# Side-chain swaps in a minibinder against acyl carrier protein

The target was acyl carrier protein: MERQEIIEGLVEILKTVRTVDQEKLVNITEETDFIADLGTPSTEMINIAAKTEQKFGIEFDDDDIDDLGSKVKDVVDLIVRTQAKG

The starting binder was: MNRRIAELRAKLVAIVESVRDGKLAVDNETLNEVTEIFTEWGELGITSAQLDLVDDDLAEIQKTANPPAAELIRIALFFTRHFRRR

A model of the two together, with the target as the first chain:
Amino acid sequence: MERQEIIEGLVEILKTVRTVDQEKLVNITEETDFIADLGTPSTEMINIAAKTEQKFGIEFDDDDIDDLGSKVKDVVDLIVRTQAKG
Amino acid sequence: MNRRIAELRAKLVAIVESVRDGKLAVDNETLNEVTEIFTEWGELGITSAQLDLVDDDLAEIQKTANPPAAELIRIALFFTRHFRRR
């Protein structure tokens, strides 16, 4: 998948996250930080990761989740890497 | 304080068992509910010893879990590891 398609899918996931200010979703870029820019608690990163697995039909390793950064590009990179594994 | 932590522990177990019993799906709403439990535990200052009890509960259910319950337990264990790293 192209990175823009992945980002659009992540925006759809963010619409389901209760702590996210929906008005901020119009300006999502790869540099957007889920915690610092969207104000989500750090526990929401695990919620987002779990929802990402379901949406993209992939399964992250434990270390992938445990080491995951809080930026959009960190999740996009993980998705691309995990899709390449098959 | 200990009472609320124990109430949330019972709630998490009930959610996992409801998924096992086919009463709940692992969907966006279920993932939000689990996330909220762990977020509140963080605010309450859940201790490593208390998280050990949560891990024990999840390990016990895992022994008889079906695929949806096993998936939710896997996700819940990301949360407990997250708290031990903070």

All structures were computed rather than measured, and the effect of each swap was inferred from the predicted interface.

1. With serine in place of Met1, the binder was predicted to grip the target better. Neither residue made steady contact from this loop position, so the contacts did not explain the gain. The variant became the template, the best design so far, on which further swaps were made and judged.

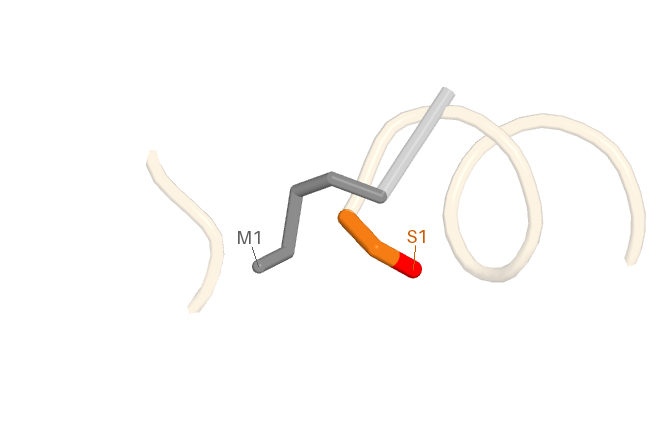
Serine (orange) in place of Met1 (gray), with no target residue (blue in the close-ups) near enough to be drawn. These views use one predicted model apiece and draw its polar contacts as dashes; some don't hold up in repeat predictions, and the text doesn't count them.

2. The complex formed with alanine in place of Arg74 was likely far looser than with the template. From helix 4, arginine had formed a salt bridge with the target's Glu53 and rested against its Glu59. The variant could not be placed reliably, suggesting that this acidic patch needed a long, positive side chain. Arg74 was retained.

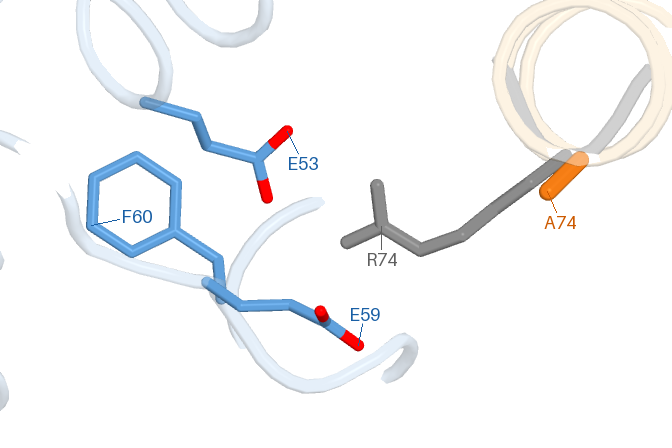
Alanine in place of Arg74, overlaid on the template's pose beside target residues Glu53, Glu59 and Phe60.

3. Following two swaps, serine in place of His82 and glutamine in place of Arg86, the complex showed essentially unchanged predicted binding. His82, in helix 4, had hydrogen-bonded to the target's Ser42 and leaned on its Ile46, whereas serine only grazed Ile46. Loop position 86 lost a faint contact with the target's Ser42. These interactions appeared dispensable, but neither swap was kept.

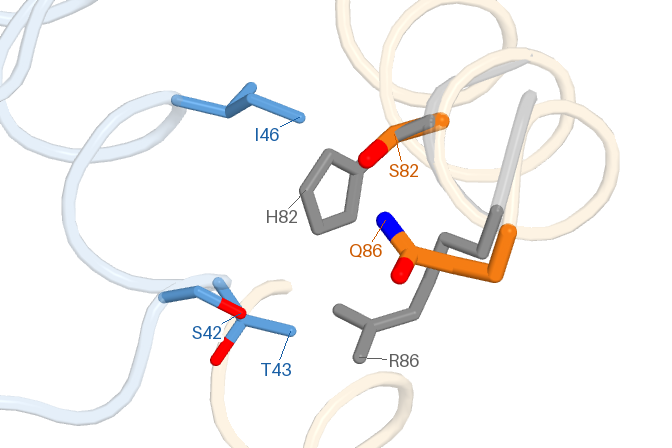
Serine in place of His82 and glutamine in place of Arg86, with target residues Ser42, Thr43 and Ile46.

4. With histidine in place of Asn32 and lysine in place of Arg74, the binder was predicted to grip far worse, and its position became uncertain. Asn32, in helix 2, had hydrogen-bonded to the target's Asn47, Lys51 and Thr16 backbone. A bulkier ring might not have fitted that network, while lysine kept arginine's charge without its reach or broad bonding tip. Either swap could have been responsible, and both were dropped.

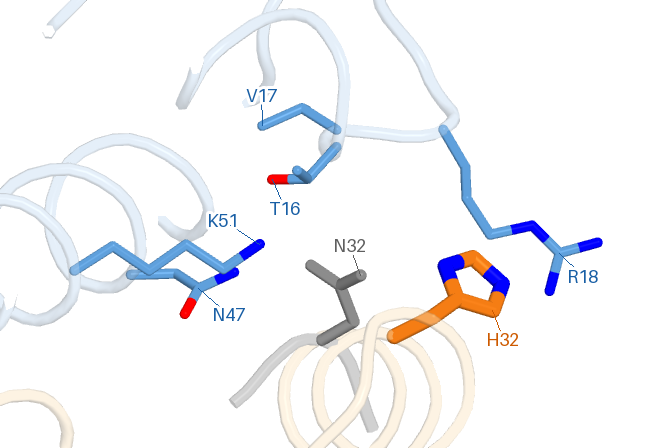
Histidine in place of Asn32, with target residues Thr16, Arg18, Asn47 and Lys51.

5. The complex bearing serine in place of Leu31 was likely much looser than the template's. Leucine, in helix 2, had packed against the target's Ala50 and Lys51. Serine instead hydrogen-bonded to the target's Asn47, and the backbone bond from binder Val26 to target Gln54 disappeared. New polar contact apparently could not replace nonpolar packing, and leucine stayed.

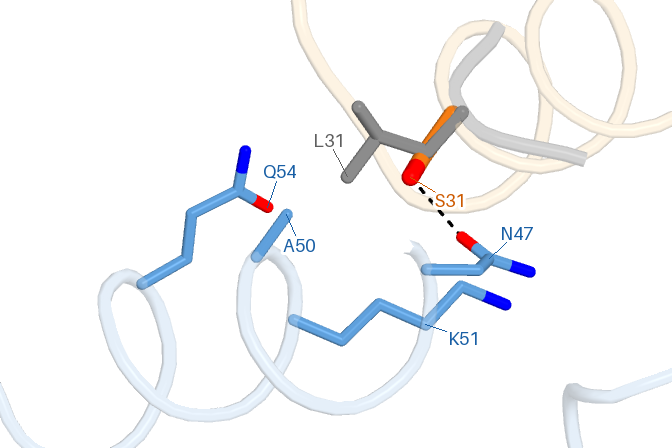
Serine in place of Leu31, with target residues Asn47, Ala50, Lys51 and Gln54.

6. Following the introduction of glutamate in place of Leu31, predicted binding was severely impaired. No reliable arrangement of the complex emerged. Although the target's Lys51 offered an opposite charge, burying a carboxylate beside its Ala50 was probably costly. The template was unchanged.

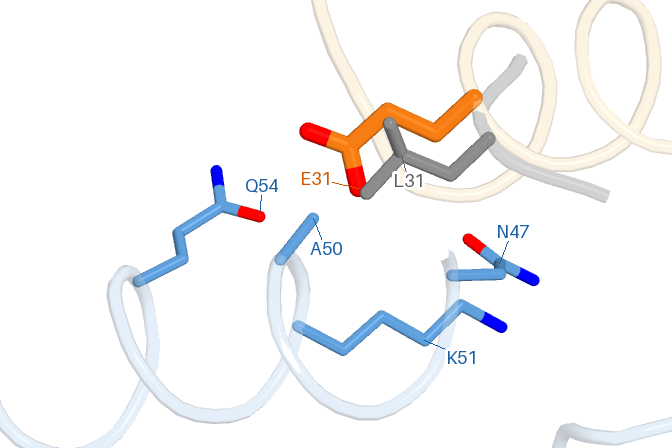
Glutamate in place of Leu31, with target residues Asn47, Ala50, Lys51 and Gln54.

7. With tyrosine in place of Asn28 and glutamine in place of Arg86, the binder was predicted to grip better. Tyrosine, in helix 2, preserved the packing against the target's Thr16 and Lys51 and added a hydrogen bond to that lysine's backbone. Gln86 made no lasting contact, and binder Arg81 ceased to lean on target Asp62. Tyrosine seemed the likelier contributor, although it was not tested alone. Both swaps entered the template.

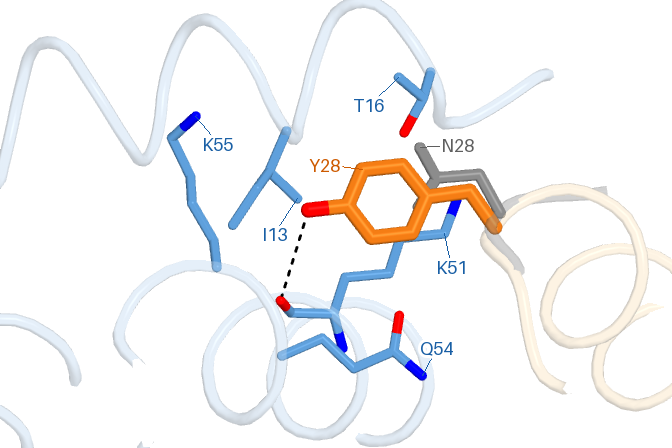
Tyrosine in place of Asn28, with target residues Thr16, Lys51 and Gln54.

8. The complex formed with tryptophan in place of Tyr28 was likely about as tight as with the template. The larger ring additionally reached the target's Ile13 and Lys55, and bonded to its Gln54 instead of its Lys51 backbone. Wider contact brought no evident advantage, so tyrosine remained.

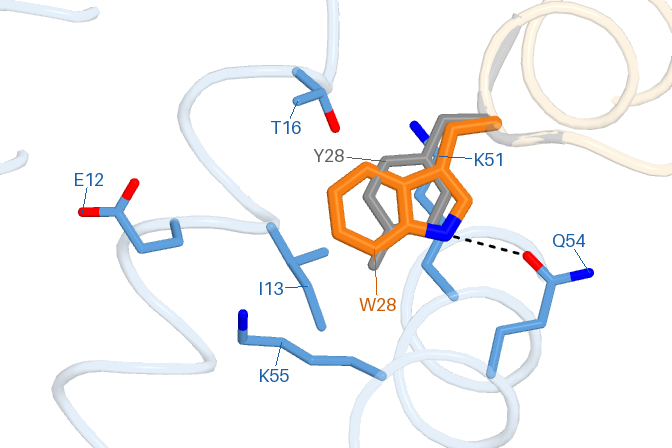
Tryptophan in place of Tyr28, with target residues Ile13, Thr16, Lys51, Gln54 and Lys55.

9. Following the introduction of arginine in place of Phe79, the complex showed greatly impaired predicted binding. The phenyl ring, in helix 4, had covered the target's Thr43 and Ile46. Arginine still met Ile46 and bonded to the Thr43 backbone, but its charge probably suited this largely nonpolar spot poorly. Despite new hydrogen bonds elsewhere, binder Tyr28 lost its bond and binder Arg81 its salt bridge to target Asp66. The swap was discarded.

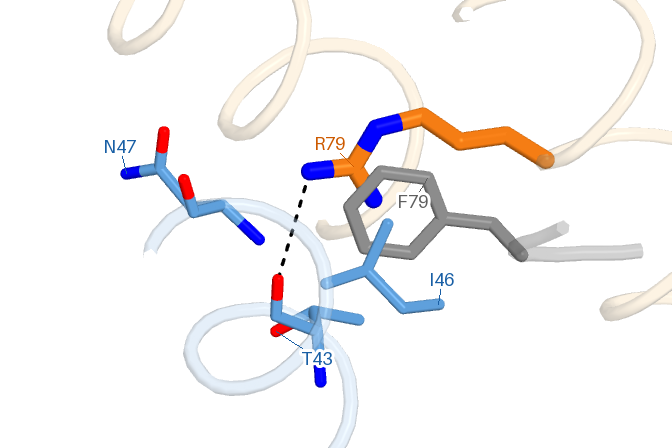
Arginine in place of Phe79, with target residues Thr43, Ile46 and Asn47.

10. With aspartate in place of Leu31 and asparagine in place of Arg81, the binder was predicted to grip worse. Aspartate touched the target's Lys51 and bonded to its Gln54 but left its Ala50, while asparagine gave up the salt bridge to its Asp66. The binder's Val26 and Tyr28 also lost their hydrogen bonds. The result fitted a preference for nonpolar bulk at position 31, though the two effects could not be separated. Neither swap was kept.

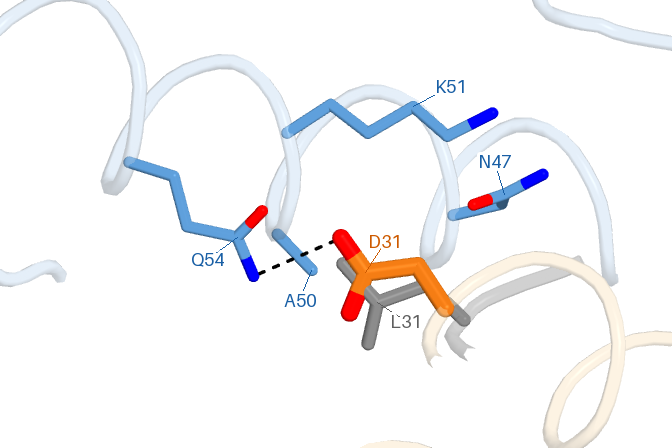
Aspartate in place of Leu31, with target residues Ala50, Lys51 and Gln54.

11. The complex bearing glutamine in place of Phe38 and glutamate in place of Arg81 was likely far looser than the template's. Glutamate removed the salt bridge from helix 4 to the target's Asp66 and may have been repelled by that acidic region. Position 38, in helix 2, only brushed the target's Thr43 with either residue, so any cost there might have arisen within the binder's own fold. Both swaps were rejected.

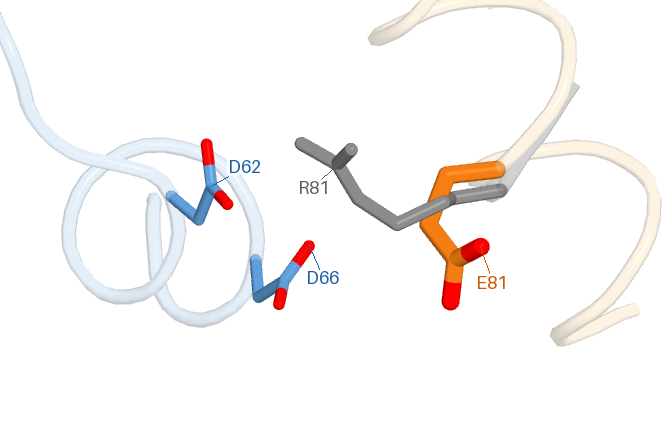
Glutamate in place of Arg81, with target residues Asp62 and Asp66.

12. Following the introduction of isoleucine in place of Phe79, predicted binding fell sharply. Isoleucine retained contact with the target's Ile46 but not its Thr43, which also lost contact with binder Thr35. A new salt bridge between binder Arg74 and target Glu59 did not compensate. Nonpolar character alone seemed insufficient, perhaps because a branched chain could not span the surface as a flat ring did. Phe79 stayed.

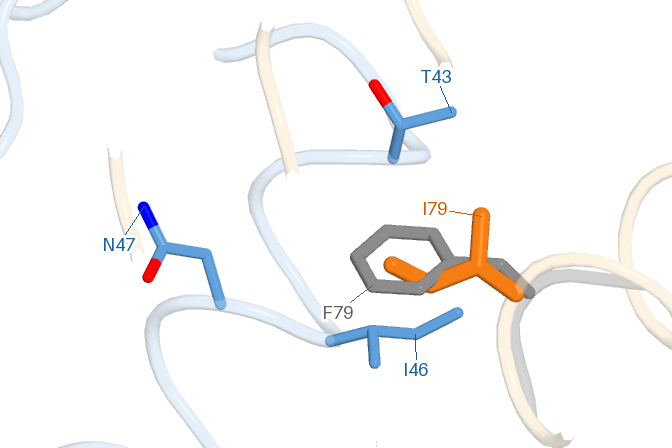
Isoleucine in place of Phe79, with target residues Thr43, Ile46 and Asn47.

13. With asparagine in place of both Arg74 and His82, the binder was predicted to grip far worse. Asn82 reproduced histidine's contacts with the target's Ser42 and Ile46. Asn74, however, held none of arginine's contacts with the target's Glu53, Glu59 and Phe60 backbone. Together with step 2, this pointed to position 74 as the probable cause. The template stood.

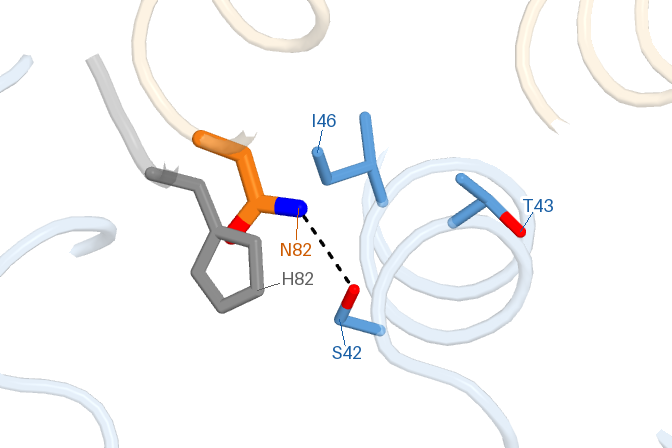
Asparagine in place of His82, with target residues Ser42, Thr43 and Ile46.

14. The complex formed with histidine in place of Phe79 and lysine in place of Arg85 was likely about as tight as with the template. Histidine lay against both Thr43 and Ile46 of the target, supporting the inference that a flat ring mattered here. At position 85, in helix 4, a salt bridge to target Asp66 gave way to a bond to its backbone, while binder Arg74 gained a bridge to target Asp62. Neither swap was adopted.

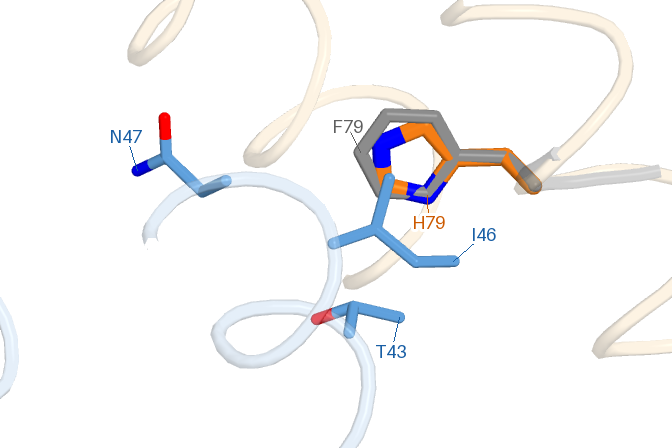
Histidine in place of Phe79, with target residues Thr43, Ile46 and Asn47.

15. Following two swaps, asparagine in place of Tyr28 and leucine in place of His82, predicted binding was about the same. Asparagine kept the packing at position 28 but lost the bond to the target's Lys51 backbone. Leucine gave up the bond to the target's Ser42 and settled against its Thr43 and Ile46. A loss and a gain might have cancelled, or both effects might have been small. The template kept Tyr28 and His82.

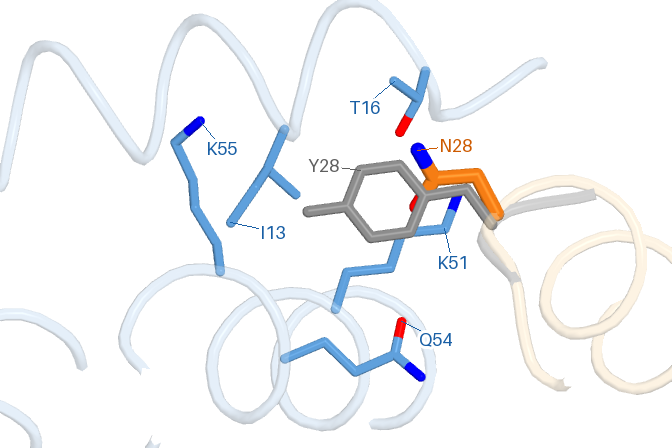
Asparagine in place of Tyr28, with target residues Thr16, Lys51 and Gln54.

16. With threonine in place of His82 and histidine in place of Phe83, the binder was predicted to grip worse. Threonine still touched the target's Ile46, but the target's Ser42 now bonded to binder Gln86 instead. Histidine lost phenylalanine's contact with the target's Thr43. Since position 82 had seemed tolerant in steps 3 and 15, added polarity at 83 was a plausible but unproven cause. Both swaps were dropped.

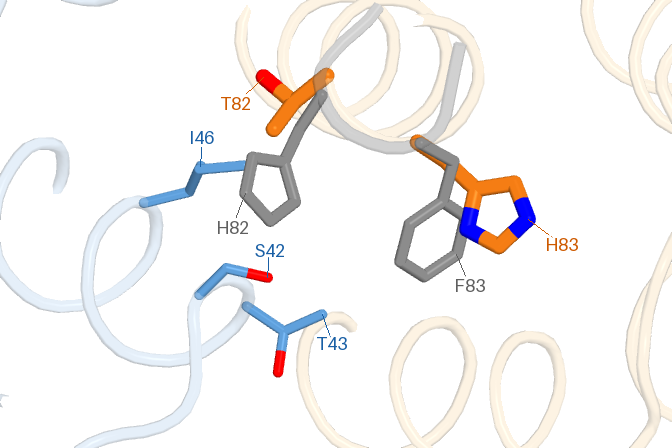
Threonine in place of His82 and histidine in place of Phe83, with target residues Ser42, Thr43 and Ile46.

17. The complex bearing leucine in place of Phe83 was likely tighter than the template's. Leucine, in helix 4, only skimmed the target's Thr43, but neighbouring His82 gained packing against the target's Ser42 and Thr43, and binder Phe78 reached target Asp66. The binder's Glu36 and Arg85 lost some packing. A smaller, still nonpolar residue may have let the helix seat more favorably. Leu83 joined the template.

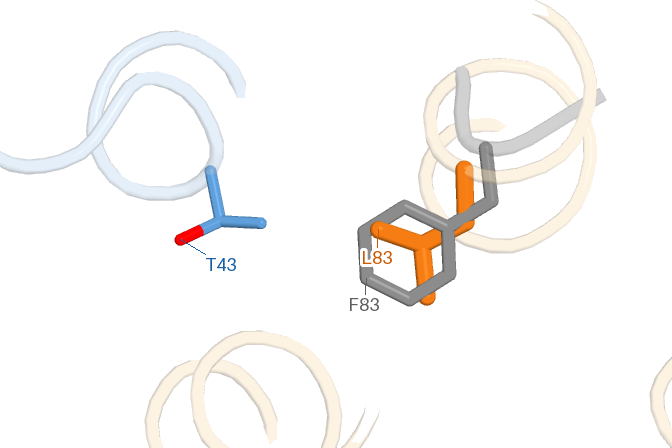
Leucine in place of Phe83, with target residue Thr43.

18. Following the introduction of valine in place of Phe78, the complex showed essentially unchanged predicted binding. From helix 4, valine kept the contacts with the target's Ile46 and Ile65 and lost those with its Asp62 and Asp66. Covering the two isoleucines was apparently the useful part of the ring's role. The swap was not carried forward.

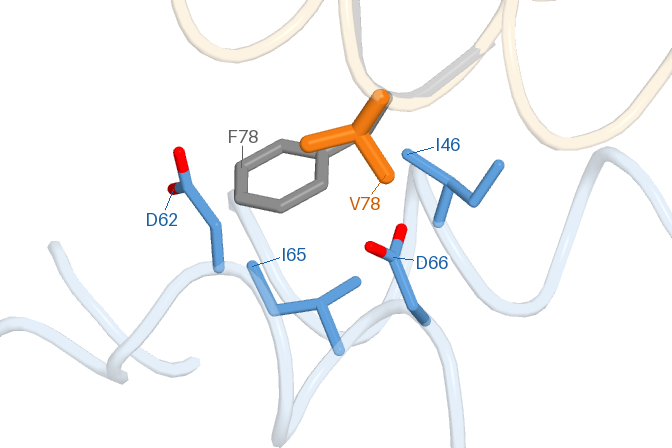
Valine in place of Phe78, with target residues Ile46, Asp62, Ile65 and Asp66.

The best design overall was the template from step 17, which carried Ser1, Tyr28, Leu83 and Gln86 and was predicted to bind far better than the starting binder, through a confidently modelled interface.

Its sequence was: SNRRIAELRAKLVAIVESVRDGKLAVDYETLNEVTEIFTEWGELGITSAQLDLVDDDLAEIQKTANPPAAELIRIALFFTRHLRRQ

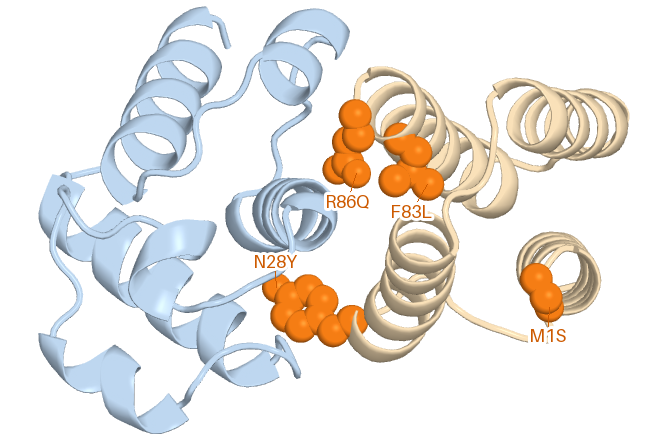
The final complex, with the target in pale blue, the binder in pale orange and the side chains that differed from the start as orange spheres.

Against this target, the predictions favored a binder whose helices 2 and 4 combined nonpolar packing with complementary charge. The clearest preferences were leucine at 31 against the target's Ala50 and Lys51, arginine at 74 beside its Glu53 and Glu59, and a flat ring at 79 across its Thr43 and Ile46. The binder's hydrogen-bonding Asn32 and positively charged Arg81 also appeared worth keeping, although each was changed only alongside another residue. Its Thr35, Glu36, Thr39 and Ile75 contacted the target but were never varied.

Elsewhere, the predictions favored leucine at 83 and, less certainly, an aromatic residue at 28, while tolerating a smaller nonpolar residue at 78 and several kinds of side chain at 82. They argued against polar or acidic residues at 31, removal of the arginine at 74, arginine or isoleucine at 79 and, more tentatively, a negative charge facing the target's Asp62 and Asp66.